# Designing a minibinder for basic blue protein

Target, basic blue protein from Pentapetalae: MPSQGRGSATKALAMSAILLVSLTLHLKTAQAIDYVVGDAEGWTFTSEGWGKGKTFKAGDNLIFKYDNQLHNVAIVDANTYNTCKIPPGTKSSTSGNDKIALKEGTNYFVCTILGHCDAGVRLRVTAS

Starting binder, 64 residues: DIYAELLKQFKKMSDEEFGEAVEKFAELYREAKRAGKADRTLRELELFFRYQYFKRTGREFDFQ

Co-folded model of the target and the binder:
């Protein structure tokens, strides 16, 4: 009796498992939420207080909207966030409209323009 | 940078002096708004003063 029937059933089960895993992964990614930082005010001097009372998940996105002549966006570590002492060479975006995916754990964002971080253009959010 | 200098000056002010500085800015801001001359820079300054006032007093200042 040929074994092709067994191999065919095993391949069908494997393909079904792959499709189920793929669908499950697709459904997880379809649950990401986009948040506009600062709501109508955008990324500005009121941003530090915006995230309170909100629940974030890893893979959610923050949307930073701002006048790029006045602000920028940099991802920084906790020490930089807390001290606003921004290391030379820190990369920043100046697009005026940035979409940044949240990583699991605490995410820190600042404006690197002198004085702005201390003045409230910074944000700390925790995603689980 | 104007925001760094303002923060430095605010630290030197008494609570009364700080409140007077915010009131003086608010008058200028409201006048500019009525005249249709509140540009992007002035709107950003209003948000700066709003947050600094909240940080220091726990209250939101009414710039209307």
């Amino acid at each position: 009796m040929p074994s092709q029937g067994r191999g065919s059933a095993t391949k069908a089960l494997a393909m079904s498992a792959i499709l189920l895993v793929s669908l499950t992964l697709h459904l997880k990614t379809a649950q990401a939420i986009d948040y506009v930082v600062g709501d109508a005010e955008g990324w500005t001097f009121t941003s530090e207080g915006w995230g309170k009372g909100k629940t974030f998940k890893a893979g959610d996105n923050l949307i930073f909207k701002y006048d790029n002549q006045l602000h920028n966006v940099a991802i920084v570590d906790a020490n930089t966030y807390n001290t606003c002492k921004i290391p030379p060479g820190t990369k920043s975006s100046t697009s005026g409209n940035d979409k940044i995916a949240l990583k699991e754990g605490t995410n820190y964002f600042v404006c690197t323009i002198l004085g702005h971080c201390d003045a409230g253009v910074r944000l700390r959010v925790t995603a689980s | 940078d104007i925001y760094a200098e303002l923060l430095k000056q605010f630290k030197k002010m008494s609570d009364e002096e700080f409140g007077e500085a915010v009131e003086k800015f608010a008058e200028l801001y409201r006048e500019a708004k009525r005249a249709g001359k509140a540009d992007r820079t002035l709107r950003e300054l209003e948000l700066f003063f709003r947050y600094q006032y909240f940080k220091r007093t726990g209250r939101e200042f009414d710039f209307q």

The target site spans loop residues E41, T44, F45, T46, E48, D67, Q69, L70, H71, L114, G115 and G120, and helical residues H116, D118 and A119. All structures and binding outcomes here are computed predictions, not assay results.

Mutations are always in the binder. Each mutant is built on, and compared with, the current lead, initially the starting binder.

## The helices facing target F45 and A119

Problem: What do A4->V and Y51->A together do to predicted affinity?

Solution: They raise it, and this mutant becomes the current lead. The starting binder has no reliable pose. Now V4 in helix 1 rests on target L114, and A51 in helix 3 on target F45 and T46. Both make nonpolar contacts, but their contributions cannot be separated.

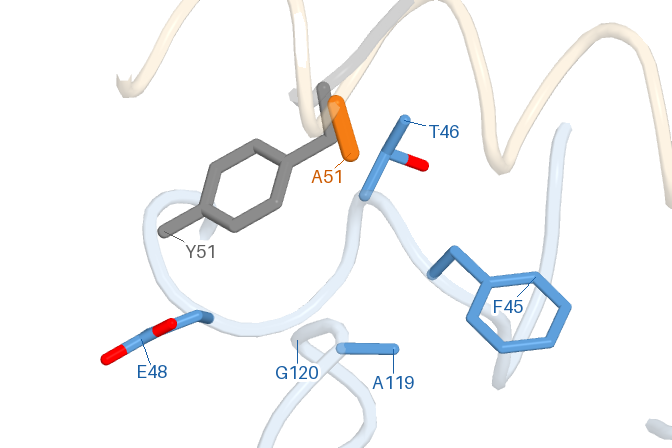
Y51->A near target F45, T46 and E48, with the old side chain gray, the new one orange and target residues blue. Throughout, dashed lines are the polar contacts of just the one model drawn; the text goes by what most predictions agree on, which may be fewer bonds.

Problem: Would Q52->F with K55->N make predicted binding better or worse?

Solution: Far worse, and the pose becomes uncertain. In the current lead, these helix 3 residues hydrogen-bond to the target backbone, Q52 at A119 and K55 at D118, and K55 forms a salt bridge with target E48. Phenylalanine's side chain cannot hydrogen-bond this way, and asparagine is short and uncharged.

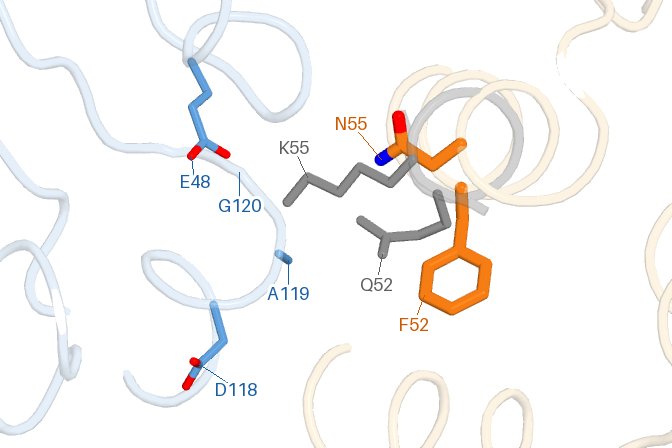
Q52->F and K55->N near target E48, D118 and A119.

Problem: Comment on whether K55->E favors binding in the model.

Solution: It disfavors binding, again leaving no dependable pose. Glutamate cannot replace lysine's bonds to target E48 and the D118 backbone, and probably repels these acidic residues.

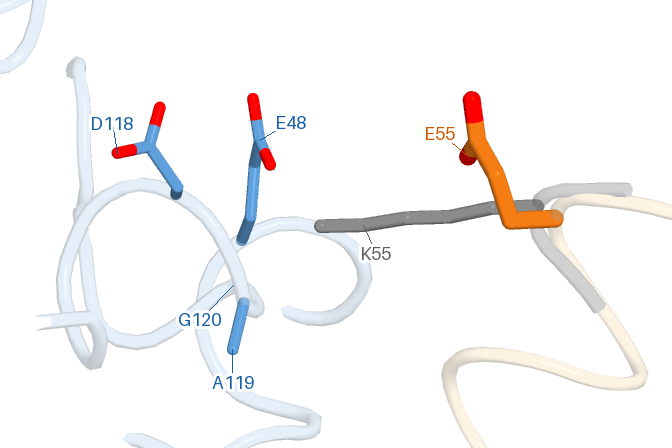
K55->E near target E48 and D118.

Problem: Is L47->R predicted to be favorable?

Solution: Yes, and it joins the current lead. In helix 3, leucine lies against target E41 and T44, whereas arginine keeps only T44. Binder E44 gains contact with target F45, while binder E46 comes near the like-charged target E41. A positive charge may suit this acidic neighborhood, though R47 forms no salt bridge.

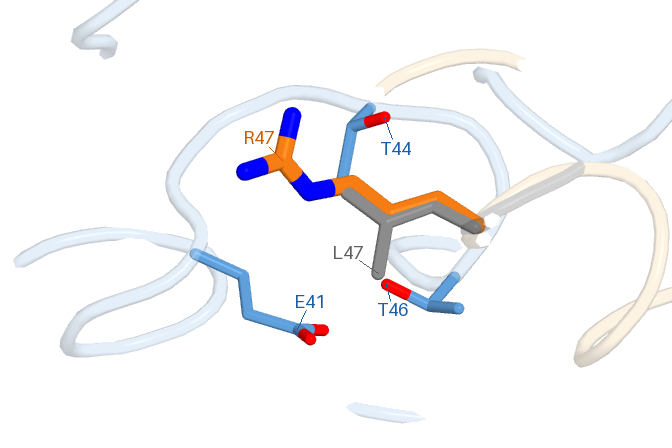
L47->R near target E41, T44 and T46.

## The rim and the target D67–H71 loop

Problem: Should K8->E with T41->H be avoided?

Solution: No, predicted binding improves, and both are kept. Position 8 in helix 1 has no lasting target contact either way. In helix 3, H41 grazes target L70, where threonine had no stable partner. So little contact hardly explains the gain.

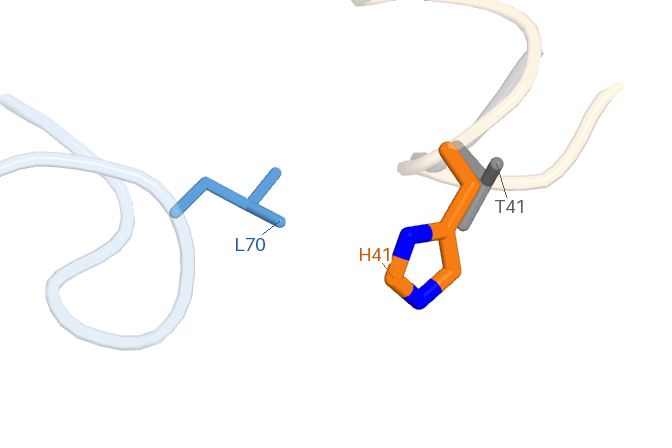
T41->H near target L70.

Problem: What does L28->E do to predicted affinity?

Solution: It raises it, and the mutation is kept. Neither side chain at this helix 2 position engages the target. Binder E46 no longer sits close to target E41, so relief of repulsion may help indirectly.

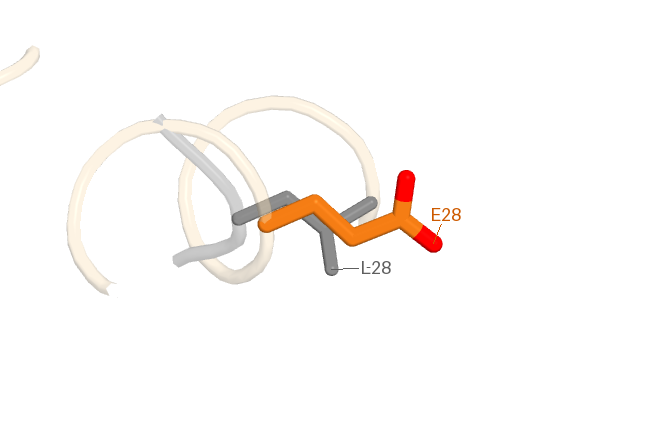
L28->E, with no target residue near enough to draw.

Problem: Would R40->S with E44->L improve or worsen modeled binding?

Solution: They worsen it greatly. In helix 3, R40 lies against target D67 and Q69 and forms a salt bridge with D67, while serine only brushes target L70. Leucine at 44 still contacts target F45 and L70, but loses glutamate's hydrogen bonds to target T44 and H71. Either loss could matter.

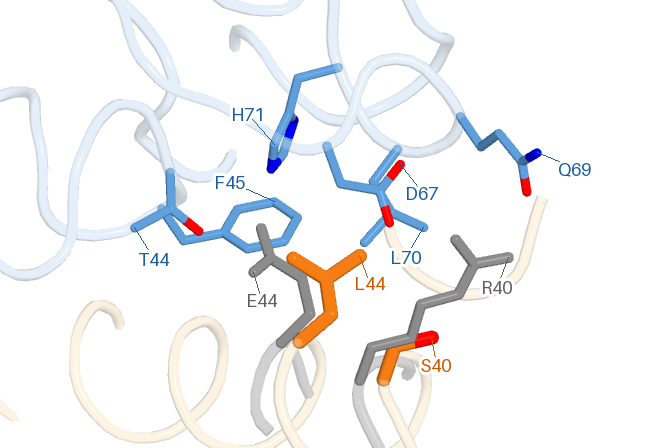
R40->S and E44->L near target T44, D67, L70 and H71.

## Along helix 3 and across to helix 1

Problem: Comment on whether Q52->I favors predicted binding.

Solution: It strongly disfavors it. Isoleucine rests against target A119 but cannot make glutamine's hydrogen bond to that residue's backbone. Nonpolar contact appears to be a poor substitute.

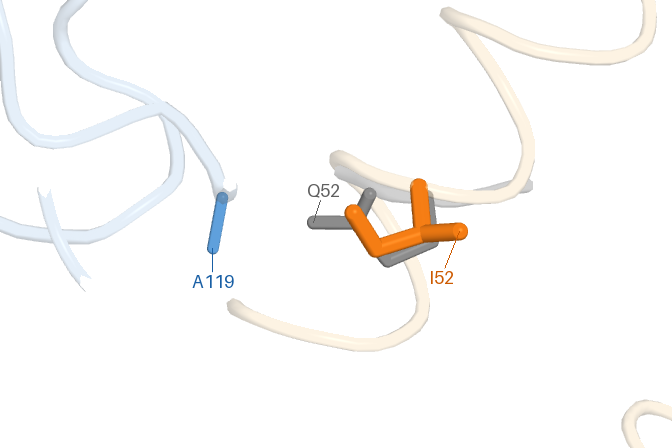
Q52->I near target A119.

Problem: Is F54->K a favorable change in the model?

Solution: It is about neutral and is not kept. Neither residue at this helix 3 position holds a target contact, consistent with the tolerance.

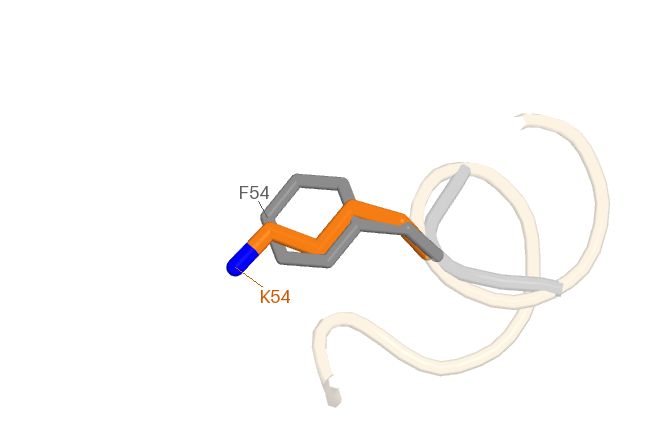
F54->K, with no target residue near enough to draw.

Problem: Should R40->N be avoided?

Solution: Not necessarily: predicted binding is about the same, though the current lead retains R40. Asparagine gives up the contacts with target D67 and Q69, salt bridge included. They seem dispensable, which points to E44->L as the likelier cause of the earlier drop.

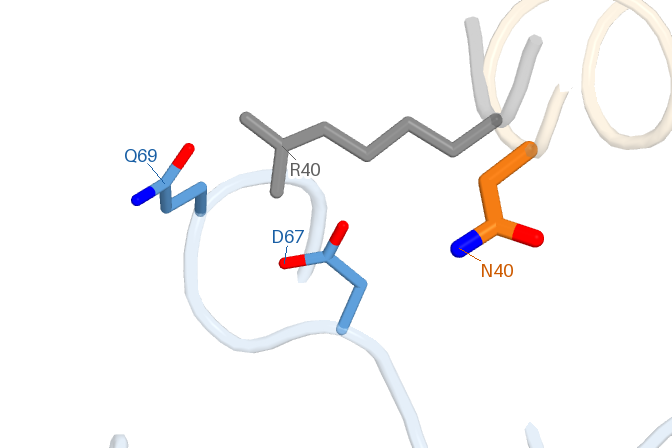
R40->N near target D67 and Q69.

Problem: What do Y3->D and R40->L do to computed affinity?

Solution: They reduce it. Y3 in helix 1 lies against target F45 and H116, contacts that aspartate loses. L40 touches target D67 and L70 without a salt bridge. Binder I2 reaches target F45, and binder E44 stops packing against target H71. Since position 40 tolerates asparagine, the missing ring is the likelier cause.

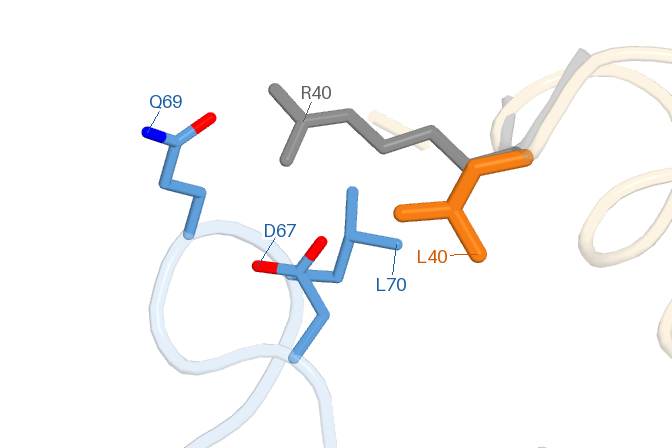
R40->L near target D67, Q69 and L70.

Problem: Would Y3->F with R47->I make predicted binding better or worse?

Solution: Far worse. F3 still meets target F45 and H116, and I47 still meets target T44. Binder D1 gains a hydrogen bond to target H116, while binder E44 loses packing against target H71. These shifts explain little, but the lost hydroxyl or positive charge may matter.

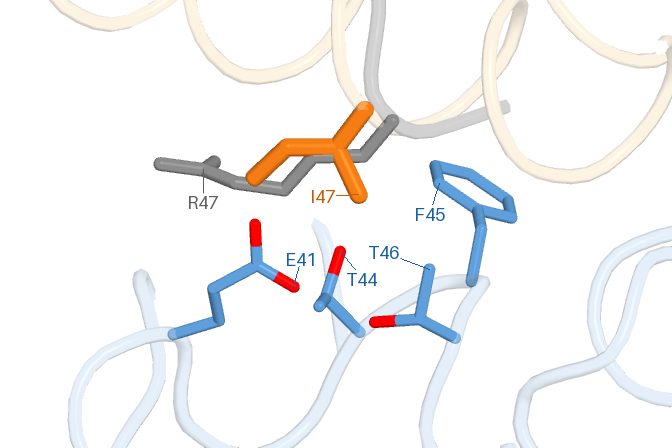
R47->I near target E41, T44, F45 and T46.

## The N-terminus and the central contacts

Problem: Comment on whether D1->T favors modeled binding.

Solution: It does, and this mutant becomes the current lead. At the binder's N-terminal loop, aspartate only skims target I113, L114 and H116, whereas threonine hydrogen-bonds to the L114 backbone. That bond may contribute, even as binder E44 loses packing against target F45 and H71.

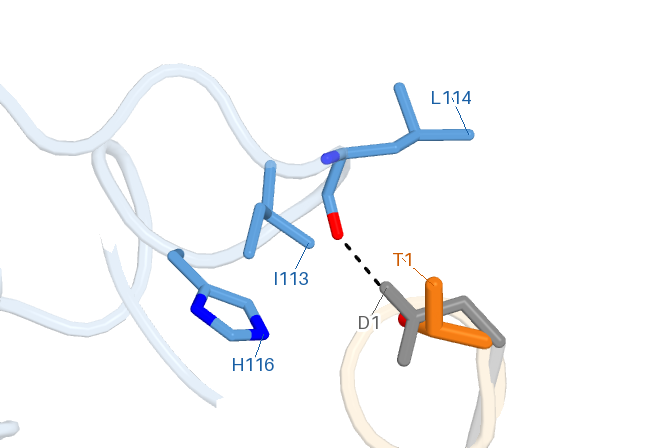
D1->T near target I113, L114 and H116.

Problem: Is A51->L predicted to be favorable?

Solution: No, it is highly unfavorable. Alanine sits against target F45 and T46, while leucine only grazes target F45, A119 and G120. Binder K55 loses its bond to the target D118 backbone. The larger side chain probably displaces helix 3, despite new contacts from binder T1 to target L114 and a salt bridge from binder R47 to target E41.

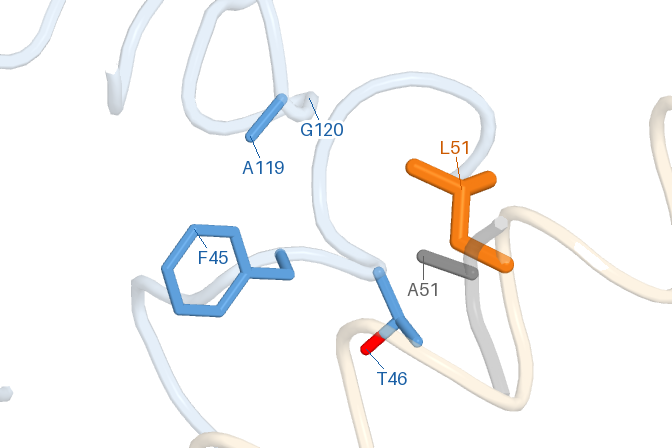
A51->L near target F45, T46, A119 and G120.

Problem: Should T1->V with L7->F be avoided?

Solution: Yes, predicted binding drops. Valine lacks threonine's hydroxyl and loses the bond to target L114. In helix 1, L7 contacts target A119, whereas the bulkier F7 meets the charged target D118. Either could be responsible, although binder E44 regains packing against target F45 and H71.

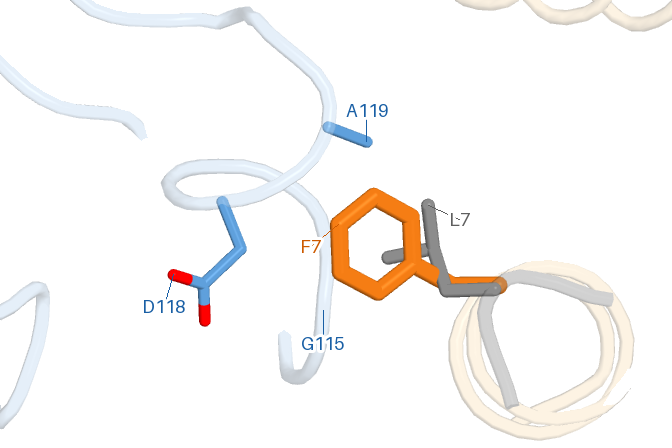
L7->F near target G115, D118 and A119.

Problem: What do R47->P and Q52->I do to predicted affinity?

Solution: They reduce it sharply. P47 only skims target T44, which arginine lay against, and proline may distort helix 3. I52 loses the bond to target A119, and binder K55 its bond to target D118. New binder contacts with target L70 and L114 do not compensate. Q52->I is already very harmful alone, so proline's share is unknown.

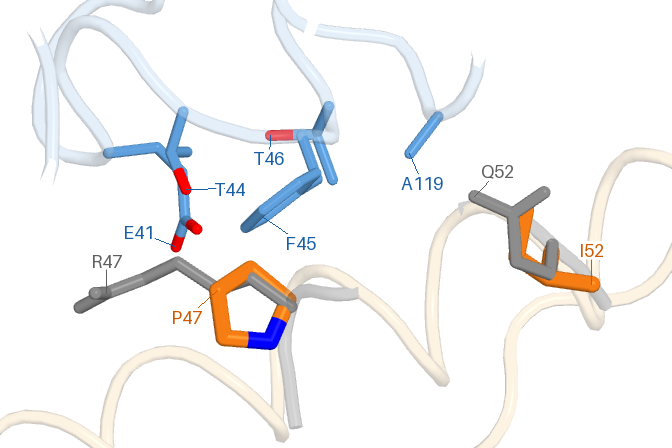
R47->P and Q52->I near target T44, F45, T46 and A119.

Problem: Would F48->Y make modeled binding better or worse?

Solution: Far worse. Both rings at this helix 3 position contact target F45 and A119, but with tyrosine, binder L7 loses target A119. The added hydroxyl probably crowds a snug, nonpolar spot.

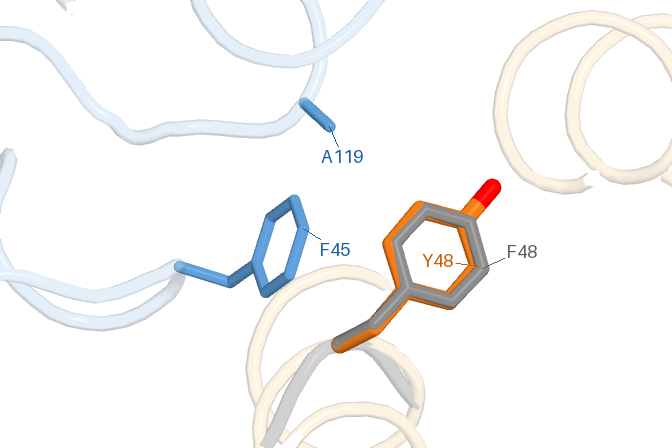
F48->Y near target F45 and A119.

Problem: Comment on whether T1->E favors or disfavors predicted binding.

Solution: It does neither, and T1 stays. Glutamate only brushes target L114, and binder R40 stops packing against target D67. Threonine's hydrogen bond thus appears nonessential, and may not be the whole reason it outperforms aspartate.

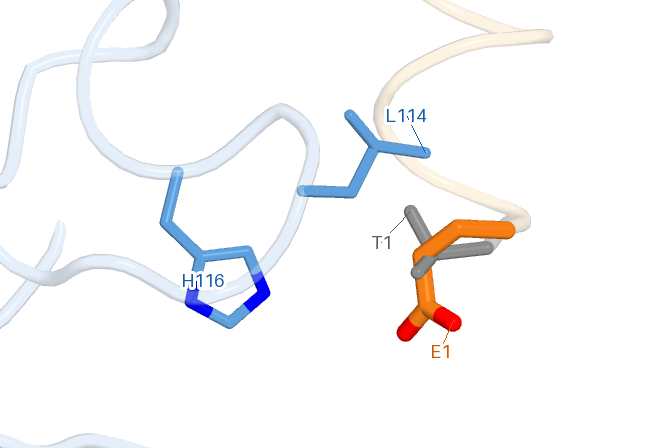
T1->E near target L114 and H116.

## What the target wants

The best design carries D1->T, A4->V, K8->E, L28->E, T41->H, L47->R and Y51->A. It is predicted to bind far better than the starting binder, with a confidently modeled interface.

Final binder: TIYVELLEQFKKMSDEEFGEAVEKFAEEYREAKRAGKADRHLRELERFFRAQYFKRTGREFDFQ

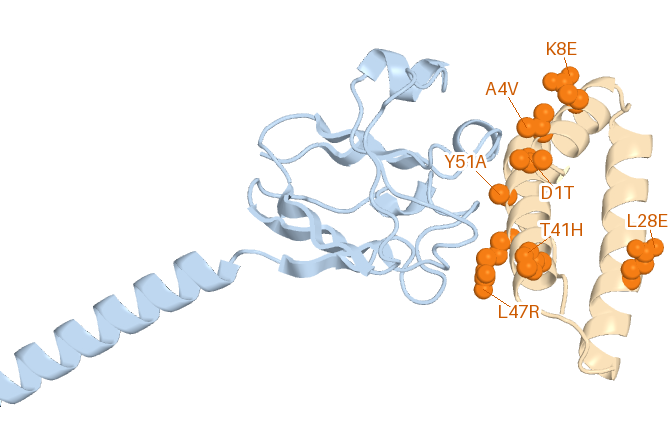
The final complex, with the target pale blue, the binder pale orange and side chains that differ from the start as orange spheres.

The predictions favor a closely fitted nonpolar center: phenylalanine at binder position 48 against target F45 and A119, and a small alanine at 51 against target F45 and T46. Binder Y3, V4 and L7 extend this patch to target H116, L114 and A119, though none is tested alone.

Around it, the predictions favor polar partners: binder Q52 for the target A119 backbone, a positive K55 for target E48 and the D118 backbone, and probably E44 for target T44 and H71. Arginine is preferred to leucine at 47, and binder R50 pairs with target E41 in the final model. Threonine or glutamate suits position 1, while 40 accepts asparagine and 54 lysine.

The models argue against extra bulk at 51, a hydroxyl at 48, a nonpolar residue at 52 and a negative charge at 55.